# Shaping a minibinder against a phage tail assembly chaperone-like protein

A tyrosine sits midway along a short strand of the target, with a glutamine on one side and a methionine on the other. This strand and the surrounding loops form the site for a 77-residue minibinder. The target is a Comamonas protein containing a phage tail assembly chaperone-like domain, and the sequence shown may be only part of it.

Target sequence: MKTVIRLGEACAAGRFHAVLQYMVLQDEAEALAGWIEPGCDLPEDCTSGLIYDSQSSKLIDKKRPTDPAQVFDLAACCWVMPAGAQWERVRRERDRLMSATDWRVTRAMEIGQALAPEWVAYRQALRDVPLQPDPFAIDWPAAPADESTEAPTEAQH

Starting binder: QLNIEGITMIMKRIERINRNTGKPYTWYKADSKDENGKLLAELHGADEKEVKEALQIVLTEAKVIRKKQLEKELKKQ

Predicted starting complex, target first:
Amino acid sequence: MKTVIRLGEACAAGRFHAVLQYMVLQDEAEALAGWIEPGCDLPEDCTSGLIYDSQSSKLIDKKRPTDPAQVFDLAACCWVMPAGAQWERVRRERDRLMSATDWRVTRAMEIGQALAPEWVAYRQALRDVPLQPDPFAIDWPAAPADESTEAPTEAQH
Amino acid sequence: QLNIEGITMIMKRIERINRNTGKPYTWYKADSKDENGKLLAELHGADEKEVKEALQIVLTEAKVIRKKQLEKELKKQ
């Protein structure tokens, strides 16, 4: 038995192709137009898909993404994180951090006191997190706590 | 699934969970066998239409070969 593959359109550089389909044929089978013999065995578990590298004449297993939000970039032949997906993660974490402080707002209202200025500033810094330029390099504000051991200016970030 | 041409074909839809992403995926597998159960072709693909089209290519070629063999044997009579 021999393996033959049918390829999709190449990437912009013409090197990498998605494997659209494969067949296992008798060794005596005639060559089929539009099908190639990759010269190697297919992985037993082809669930992530296969890439044909026309330069090396070899199959590349896309392998598993390290994060389910990654998408496969055919031209780079690797998994990449879209910036939009990373921003969703950042906003979700910001919302979690904000929610962890909501009880302080409620308590201040119940006892007739203003929320402490350092917590007002922290919550505002959290709201401003999505205004940062790079979702892969977020500067998270520090919560007011023992980490606020410096002068009482509250201006430390 | 008839073997008048001496070839049987079976197509299966396979539903799986990707172990790395947890996302479901659909895969199609089709087998082509001769009258003795010898595997002639095993077709795989994510697109049902494309697997069916490849099956038709294999079946069409096998039918042509079988028809020529029958015509040759009839001329010997």

All structures and outcomes here are computed, so each gain or loss in binding is a prediction that has not been measured.

The binder's third strand begins paired with the target's strand, making backbone hydrogen bonds to the target's Tyr22, Val24 and Gln26, while its first helix lies alongside. Each mutant is made from the best design so far, the incumbent, and compared with it. Changed residues always belong to the binder.

## Leu39 to Trp and His44 to Asp

Leu39, in a loop, rests against the target's Met1. His44, on the third strand, pairs with the backbone of the target's Tyr22 and also hydrogen-bonds to and packs against that residue.

Together the changes are predicted to be harmful, and the complex has no reliable pose. Tryptophan may be too bulky, or aspartate a poor substitute for a ring, but the two cannot be separated.

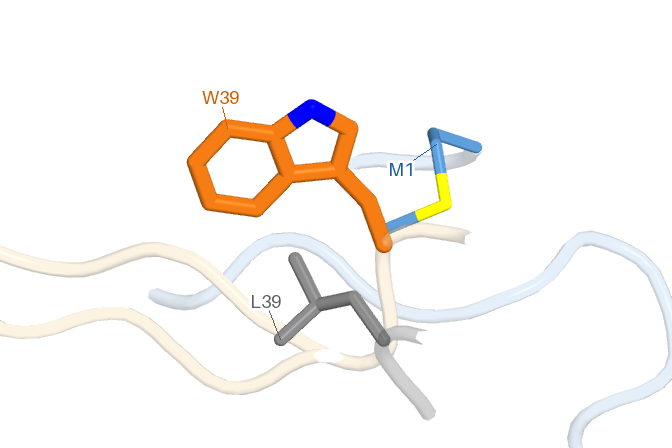
Leu39 to Trp near the target's Met1, with the old side chain gray, the new one orange and target residues blue, as in all close-ups. Throughout, dashed lines are the polar contacts of just the one model drawn; the description keeps to bonds found in a majority of the models.

## Ala41 to Pro

Ala41 lies within the third strand and only grazes the target's Val24 and Leu25.

Proline is predicted to be harmful here, leaving the binder's placement uncertain. It lacks an amide hydrogen and restricts the backbone, so it probably distorts the strand that pairs with the target.

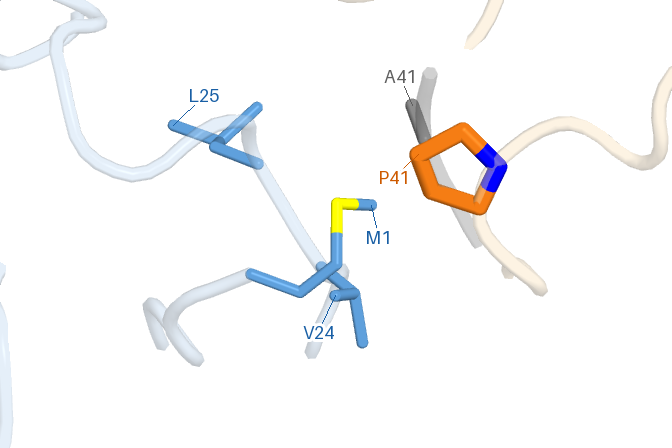
Ala41 to Pro, with the target's Met1, Val24 and Leu25.

## Gly45 to Arg and Glu50 to Arg

Gly45, on the third strand, brushes the target's Leu20 and Gln21. Glu50, on the first helix, forms a salt bridge with the target's Arg6 and a backbone hydrogen bond with its Gln21.

This mutant is predicted to be harmful and yields no dependable pose. A long side chain may not fit where glycine had none, though the charge reversal at position 50 is present too.

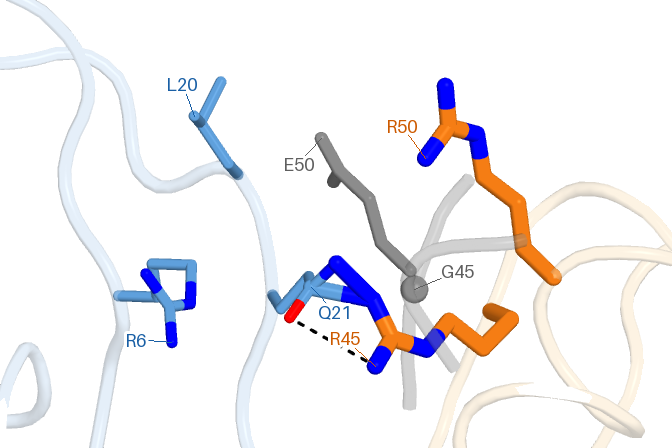
Gly45 to Arg and Glu50 to Arg, with the target's Arg6, Leu20 and Gln21.

## His44 to Ala

This time His44, the partner of the target's Tyr22, is changed alone.

The change is predicted to be harmful, and no convincing complex emerges. Alanine can still make backbone hydrogen bonds, so the histidine side chain itself seems to matter. That would also fit the earlier aspartate mutant.

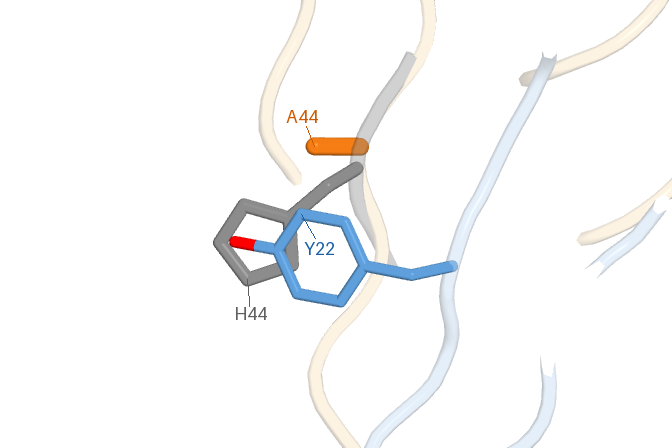
His44 to Ala beside the target's Tyr22.

## Lys38 to Arg and Glu42 to Gln

Lys38, in a loop, has marginal contact with the target's Gln26. Glu42, on the third strand, pairs with the backbone of the target's Val24.

Both changes are conservative, yet the pair is predicted to be harmful. The model gives no trustworthy pose, and the old contacts do not explain why.

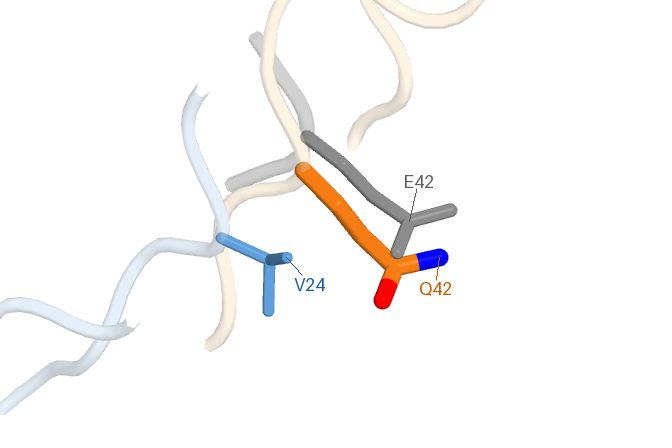
Glu42 to Gln beside the target's Val24.

## Asn18 to Gln and Leu43 to Phe

Asn18, on the first strand, just reaches the target's Ser48. Leu43, on the third, packs against the target's Met23.

The combination is predicted to be harmful, again without a settled pose. A rigid ring may crowd the space that suits leucine, although the longer amide at position 18 could also contribute.

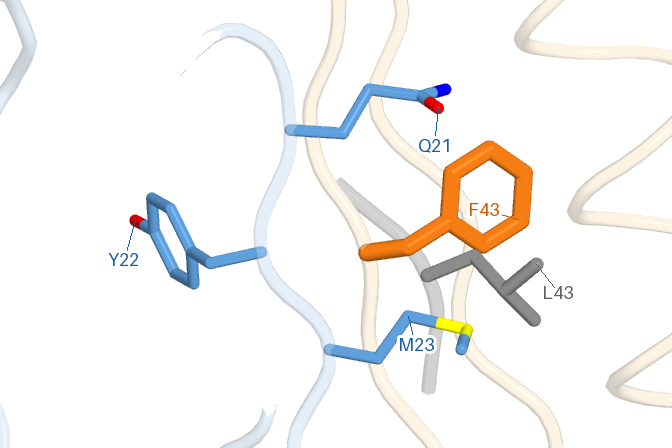
Leu43 to Phe, with the target's Gln21, Tyr22 and Met23.

## Tyr25 to Trp and Glu61 to Gln

Tyr25, on the second strand, has no lasting contact with the target. Glu61, on the first helix, skims the target's Leu32.

These changes are predicted to be helpful, and the mutant becomes the incumbent. Trp25 packs against the target's Thr47. Gln61 packs against the target's Ala29 and Leu32 and hydrogen-bonds to the backbone of its Glu30. The binder's Ile65 also gains contact with the target's Gln26 and Glu28.

The larger ring probably reaches farther, while a neutral amide may suit the target's acidic loop better than a carboxylate does. Either or both could account for the gain.

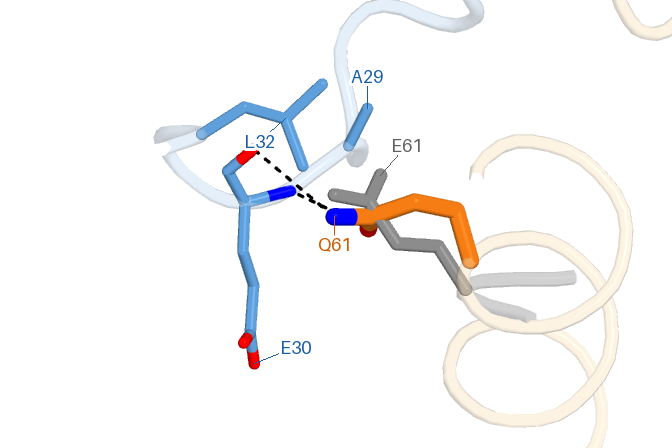
Glu61 to Gln, with the old binder laid onto the new pose and the target's Ala29, Glu30 and Leu32 drawn.

## Asn20 to Asp and Ile65 to Phe

Asn20, in a loop, packs against the target's Pro65 and hydrogen-bonds to its backbone. The binder's Ile65, on the first helix, lies against the target's Gln26 and Glu28.

The result is predicted to be harmful. Asp20 only brushes the target's Arg64, Pro65 and Pro68, and Phe65 scarcely meets its Glu28. Aspartate's side chain cannot donate a hydrogen bond as asparagine's can, and the flat ring may fit less well than branched isoleucine.

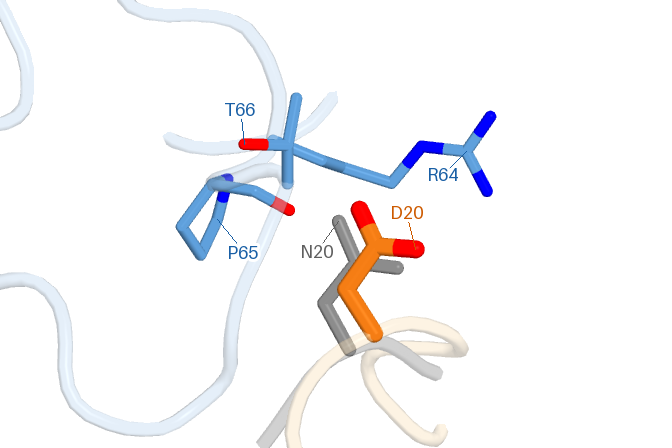
Asn20 to Asp, with the target's Arg64, Pro65 and Thr66.

## Leu40 to Trp and Glu50 to His

Leu40, on the third strand, pairs with the backbone of the target's Gln26 and packs against it. Glu50 still bridges to the target's Arg6 and bonds to its Gln21.

This pair is predicted to be harmful. Trp40 keeps packing and a backbone hydrogen bond at the target's Gln26. His50 keeps its bond to the target's Gln21 and packs there, but the salt bridge is gone. Bulk at position 40 may disturb the strand pairing, though the contacts do not settle the cause.

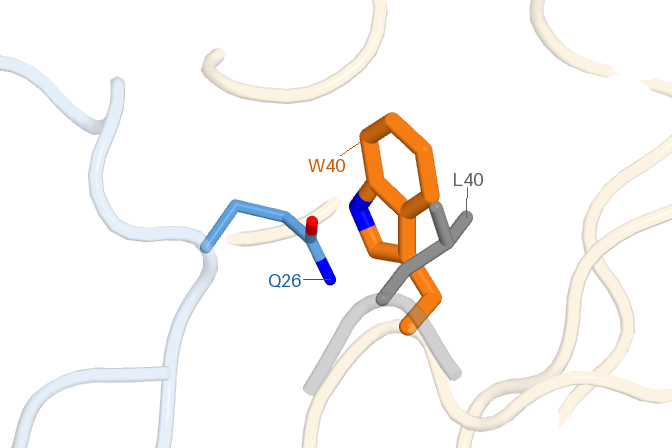
Leu40 to Trp beside the target's Gln26.

## Trp25 to Asn and Val58 to Asp

Trp25 rests on the target's Thr47, and Val58, on the first helix, lightly touches the target's Met23 and Leu25.

Making both changes is predicted to be harmful. Neither new residue holds a contact, although the binder's Trp27 now packs against the target's Tyr22. Asparagine is probably too short to replace the ring, and aspartate puts a charge near hydrophobic side chains.

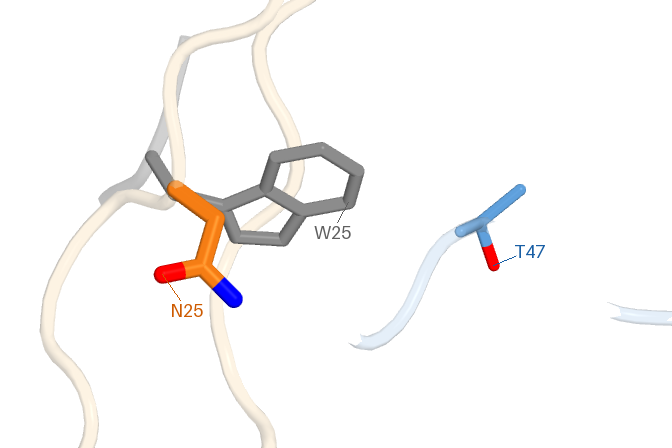
Trp25 to Asn near the target's Thr47.

## Glu50 to Gln and Lys68 to Phe

Both old residues sit on the first helix and form salt bridges, Glu50 with the target's Arg6 and Lys68 with its Glu30.

This mutant is predicted to be very harmful, and no credible pose remains. Neither replacement can form a salt bridge, and phenylalanine seems ill suited to an acidic loop, but each change's share is unknown.

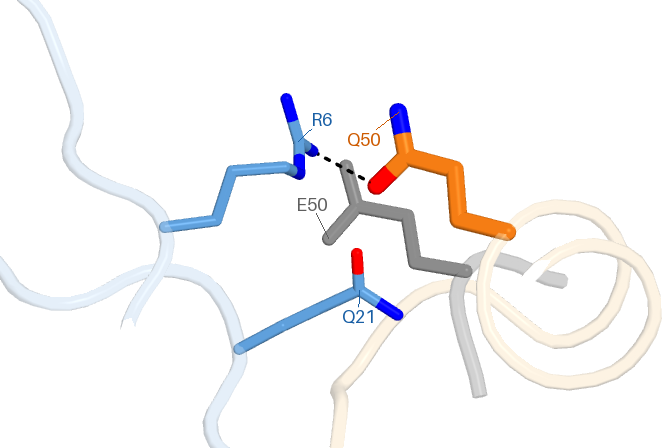
Glu50 to Gln, with the target's Arg6 and Gln21.

## Ala41 to Gln and Glu42 to Ala

In the incumbent, Ala41 grazes the target's Met1, Val24 and Leu25, while Glu42 pairs with the backbone of its Val24.

Changing these neighbours is predicted to be strongly harmful, with no reliable placement of the binder. Polar glutamine may suit the hydrophobic surroundings poorly, and alanine may weaken the strand. Both mutants lacking Glu42 have fared badly, but each carries a second change.

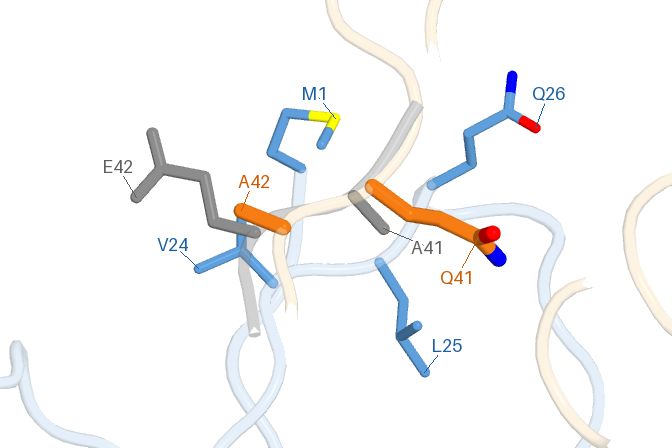
Ala41 to Gln and Glu42 to Ala, with the target's Met1, Val24, Leu25 and Gln26.

## Ala54 to Ser

Ala54, on the first helix, now makes only faint contact with the target's Gln21 and Met23.

Serine is predicted to be very helpful and joins the incumbent. It hydrogen-bonds to the target's Gln21, probably because its hydroxyl adds a polar partner with little extra bulk.

Other contacts shift too. The binder's Leu39 gains a backbone hydrogen bond to the target's Gln26, Leu43 packs against the target's Gln21, and Gln61 trades the target's Ala29 for Leu25. The binder's Arg19 no longer sits near the like-charged target Arg64, while Lys68 loses its salt bridge.

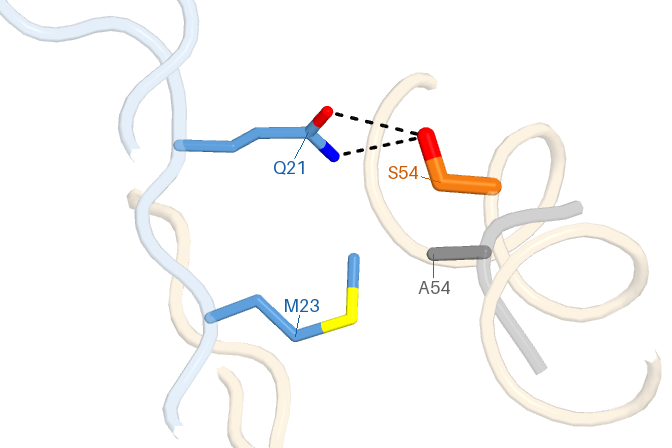
Ala54 to Ser, with the target's Gln21 and Met23.

## Glu50 to Arg

Glu50, with its salt bridge to the target's Arg6 and backbone bond to its Gln21, is now changed alone.

Reversing the charge is predicted to be harmless, with no clear gain, so the incumbent keeps glutamate. Arg50 retains the backbone bond and packs against the target's Leu20 and Gln21, while the binder's Asn20 gains contact with the target's Thr66.

The salt bridge thus appears dispensable in this design, perhaps because packing compensates. Earlier losses involving position 50 may owe more to the accompanying changes, though those mutants lacked Ser54.

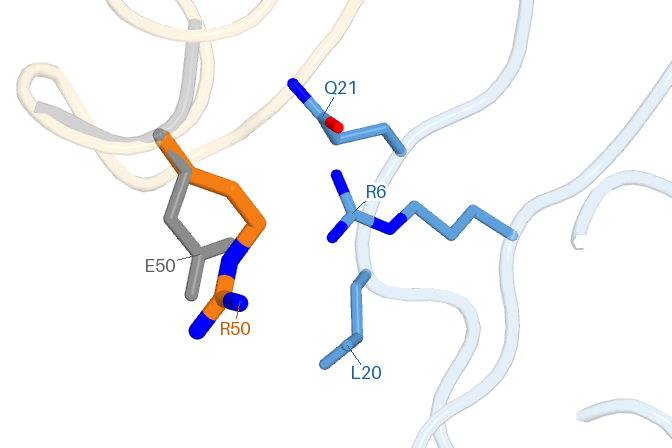
Glu50 to Arg, with the target's Arg6, Leu20 and Gln21.

## Ala46 to Pro and Gln69 to His

Ala46, in the loop after the third strand, brushes the target's Leu20. Gln69, on the first helix, packs against the target's Glu28.

The two are predicted to be harmful together. Pro46 touches as lightly as alanine did, and His69 has no steady contact. The binder's Leu39 and Leu40 lose their backbone bonds to the target's Gln26, and Leu43 leaves the target's Gln21. Gains by the binder's Trp27, Glu42 and Lys68 apparently do not offset the frayed strand pairing.

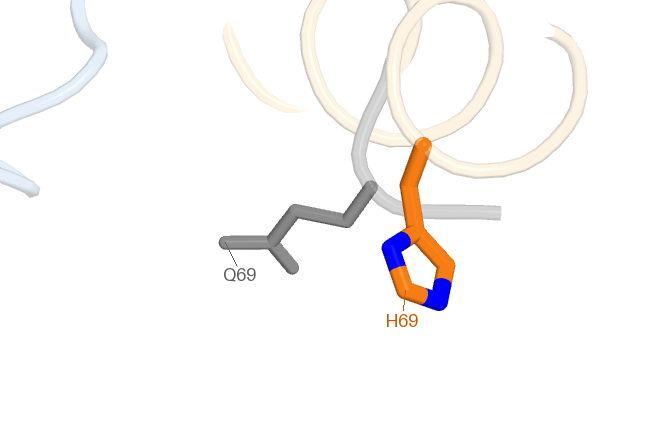
Gln69 to His, with the old binder laid onto the new pose and no target residue near enough to draw.

## Arg16 to Phe and Ala41 to Ile

Arg16, on the first strand, has no persistent contact with the target. Ala41 still only grazes the target's Val24 and Leu25.

This pair is predicted to be helpful and is carried forward. Phe16 packs against the target's Thr47, and Ile41 against its Met23 and Leu25. The binder's Asn20 and Trp27 gain packing on the target's Thr66 and Gly49, respectively, and Trp25 hydrogen-bonds to the backbone of the target's Thr47. Gln61 loses touch with the target's Leu25.

Isoleucine is hydrophobic and favors strands, which plausibly suits this spot better than proline or glutamine. Phe16 may contribute as much, since neither change is tested alone.

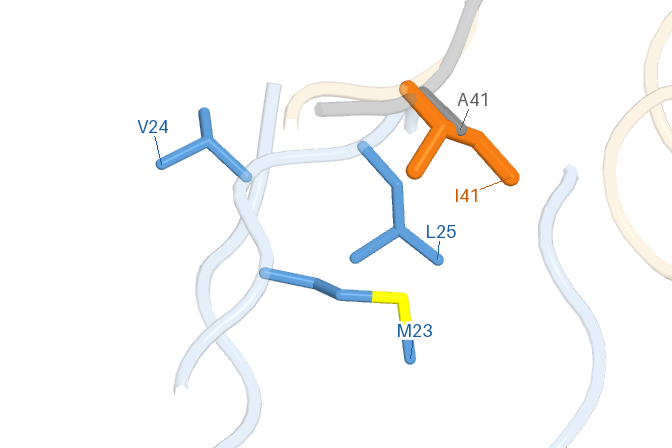
Ala41 to Ile, with the target's Met23, Val24 and Leu25.

## The best design

The final incumbent carries Phe16, Trp25, Ile41, Ser54 and Gln61. It is predicted to bind far better than the starting design, with a confidently modelled interface.

Final binder: QLNIEGITMIMKRIEFINRNTGKPWTWYKADSKDENGKLLIELHGADEKEVKESLQIVLTQAKVIRKKQLEKELKKQ

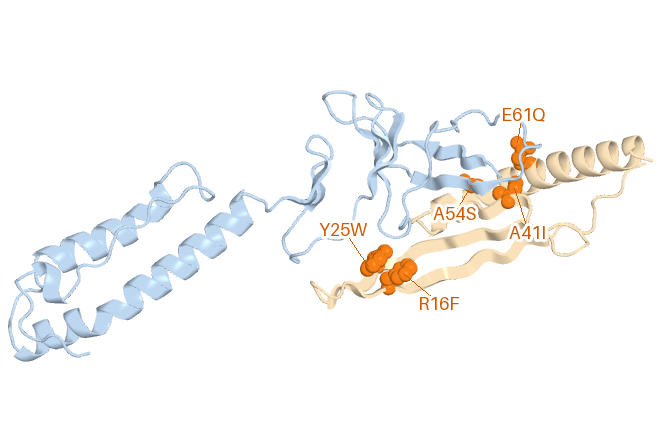
The whole final complex, with the target pale blue, the binder pale orange and side chains that differ from the start as orange spheres.

## What this target wants

The predictions favor an intact strand pairing between binder positions 40, 42 and 44 and the target's Gln26, Val24 and Tyr22. They favor histidine at 44, aliphatic side chains at 41 and 43 against the target's Met23, and a small hydroxyl at 54 for its Gln21. Position 50 accepts glutamate or arginine, at least alongside Ser54.

On one flank, the favored design places aromatic rings at 16, 25 and 27 around the target's Thr47, with Asn20 near its Thr66. On the other, Gln61, Ile65, Lys68 and Gln69 offer amides, branched packing and a positive charge to the target's acidic loop around Glu28 and Glu30.

The predictions argue most directly against proline at 41 and trimming His44 to alanine. Evidence from paired changes also suggests avoiding extra bulk at 39, 40, 43 and 45, replacing Glu42, proline at 46, aspartate at 20 or 58, and phenylalanine at 65 or 68.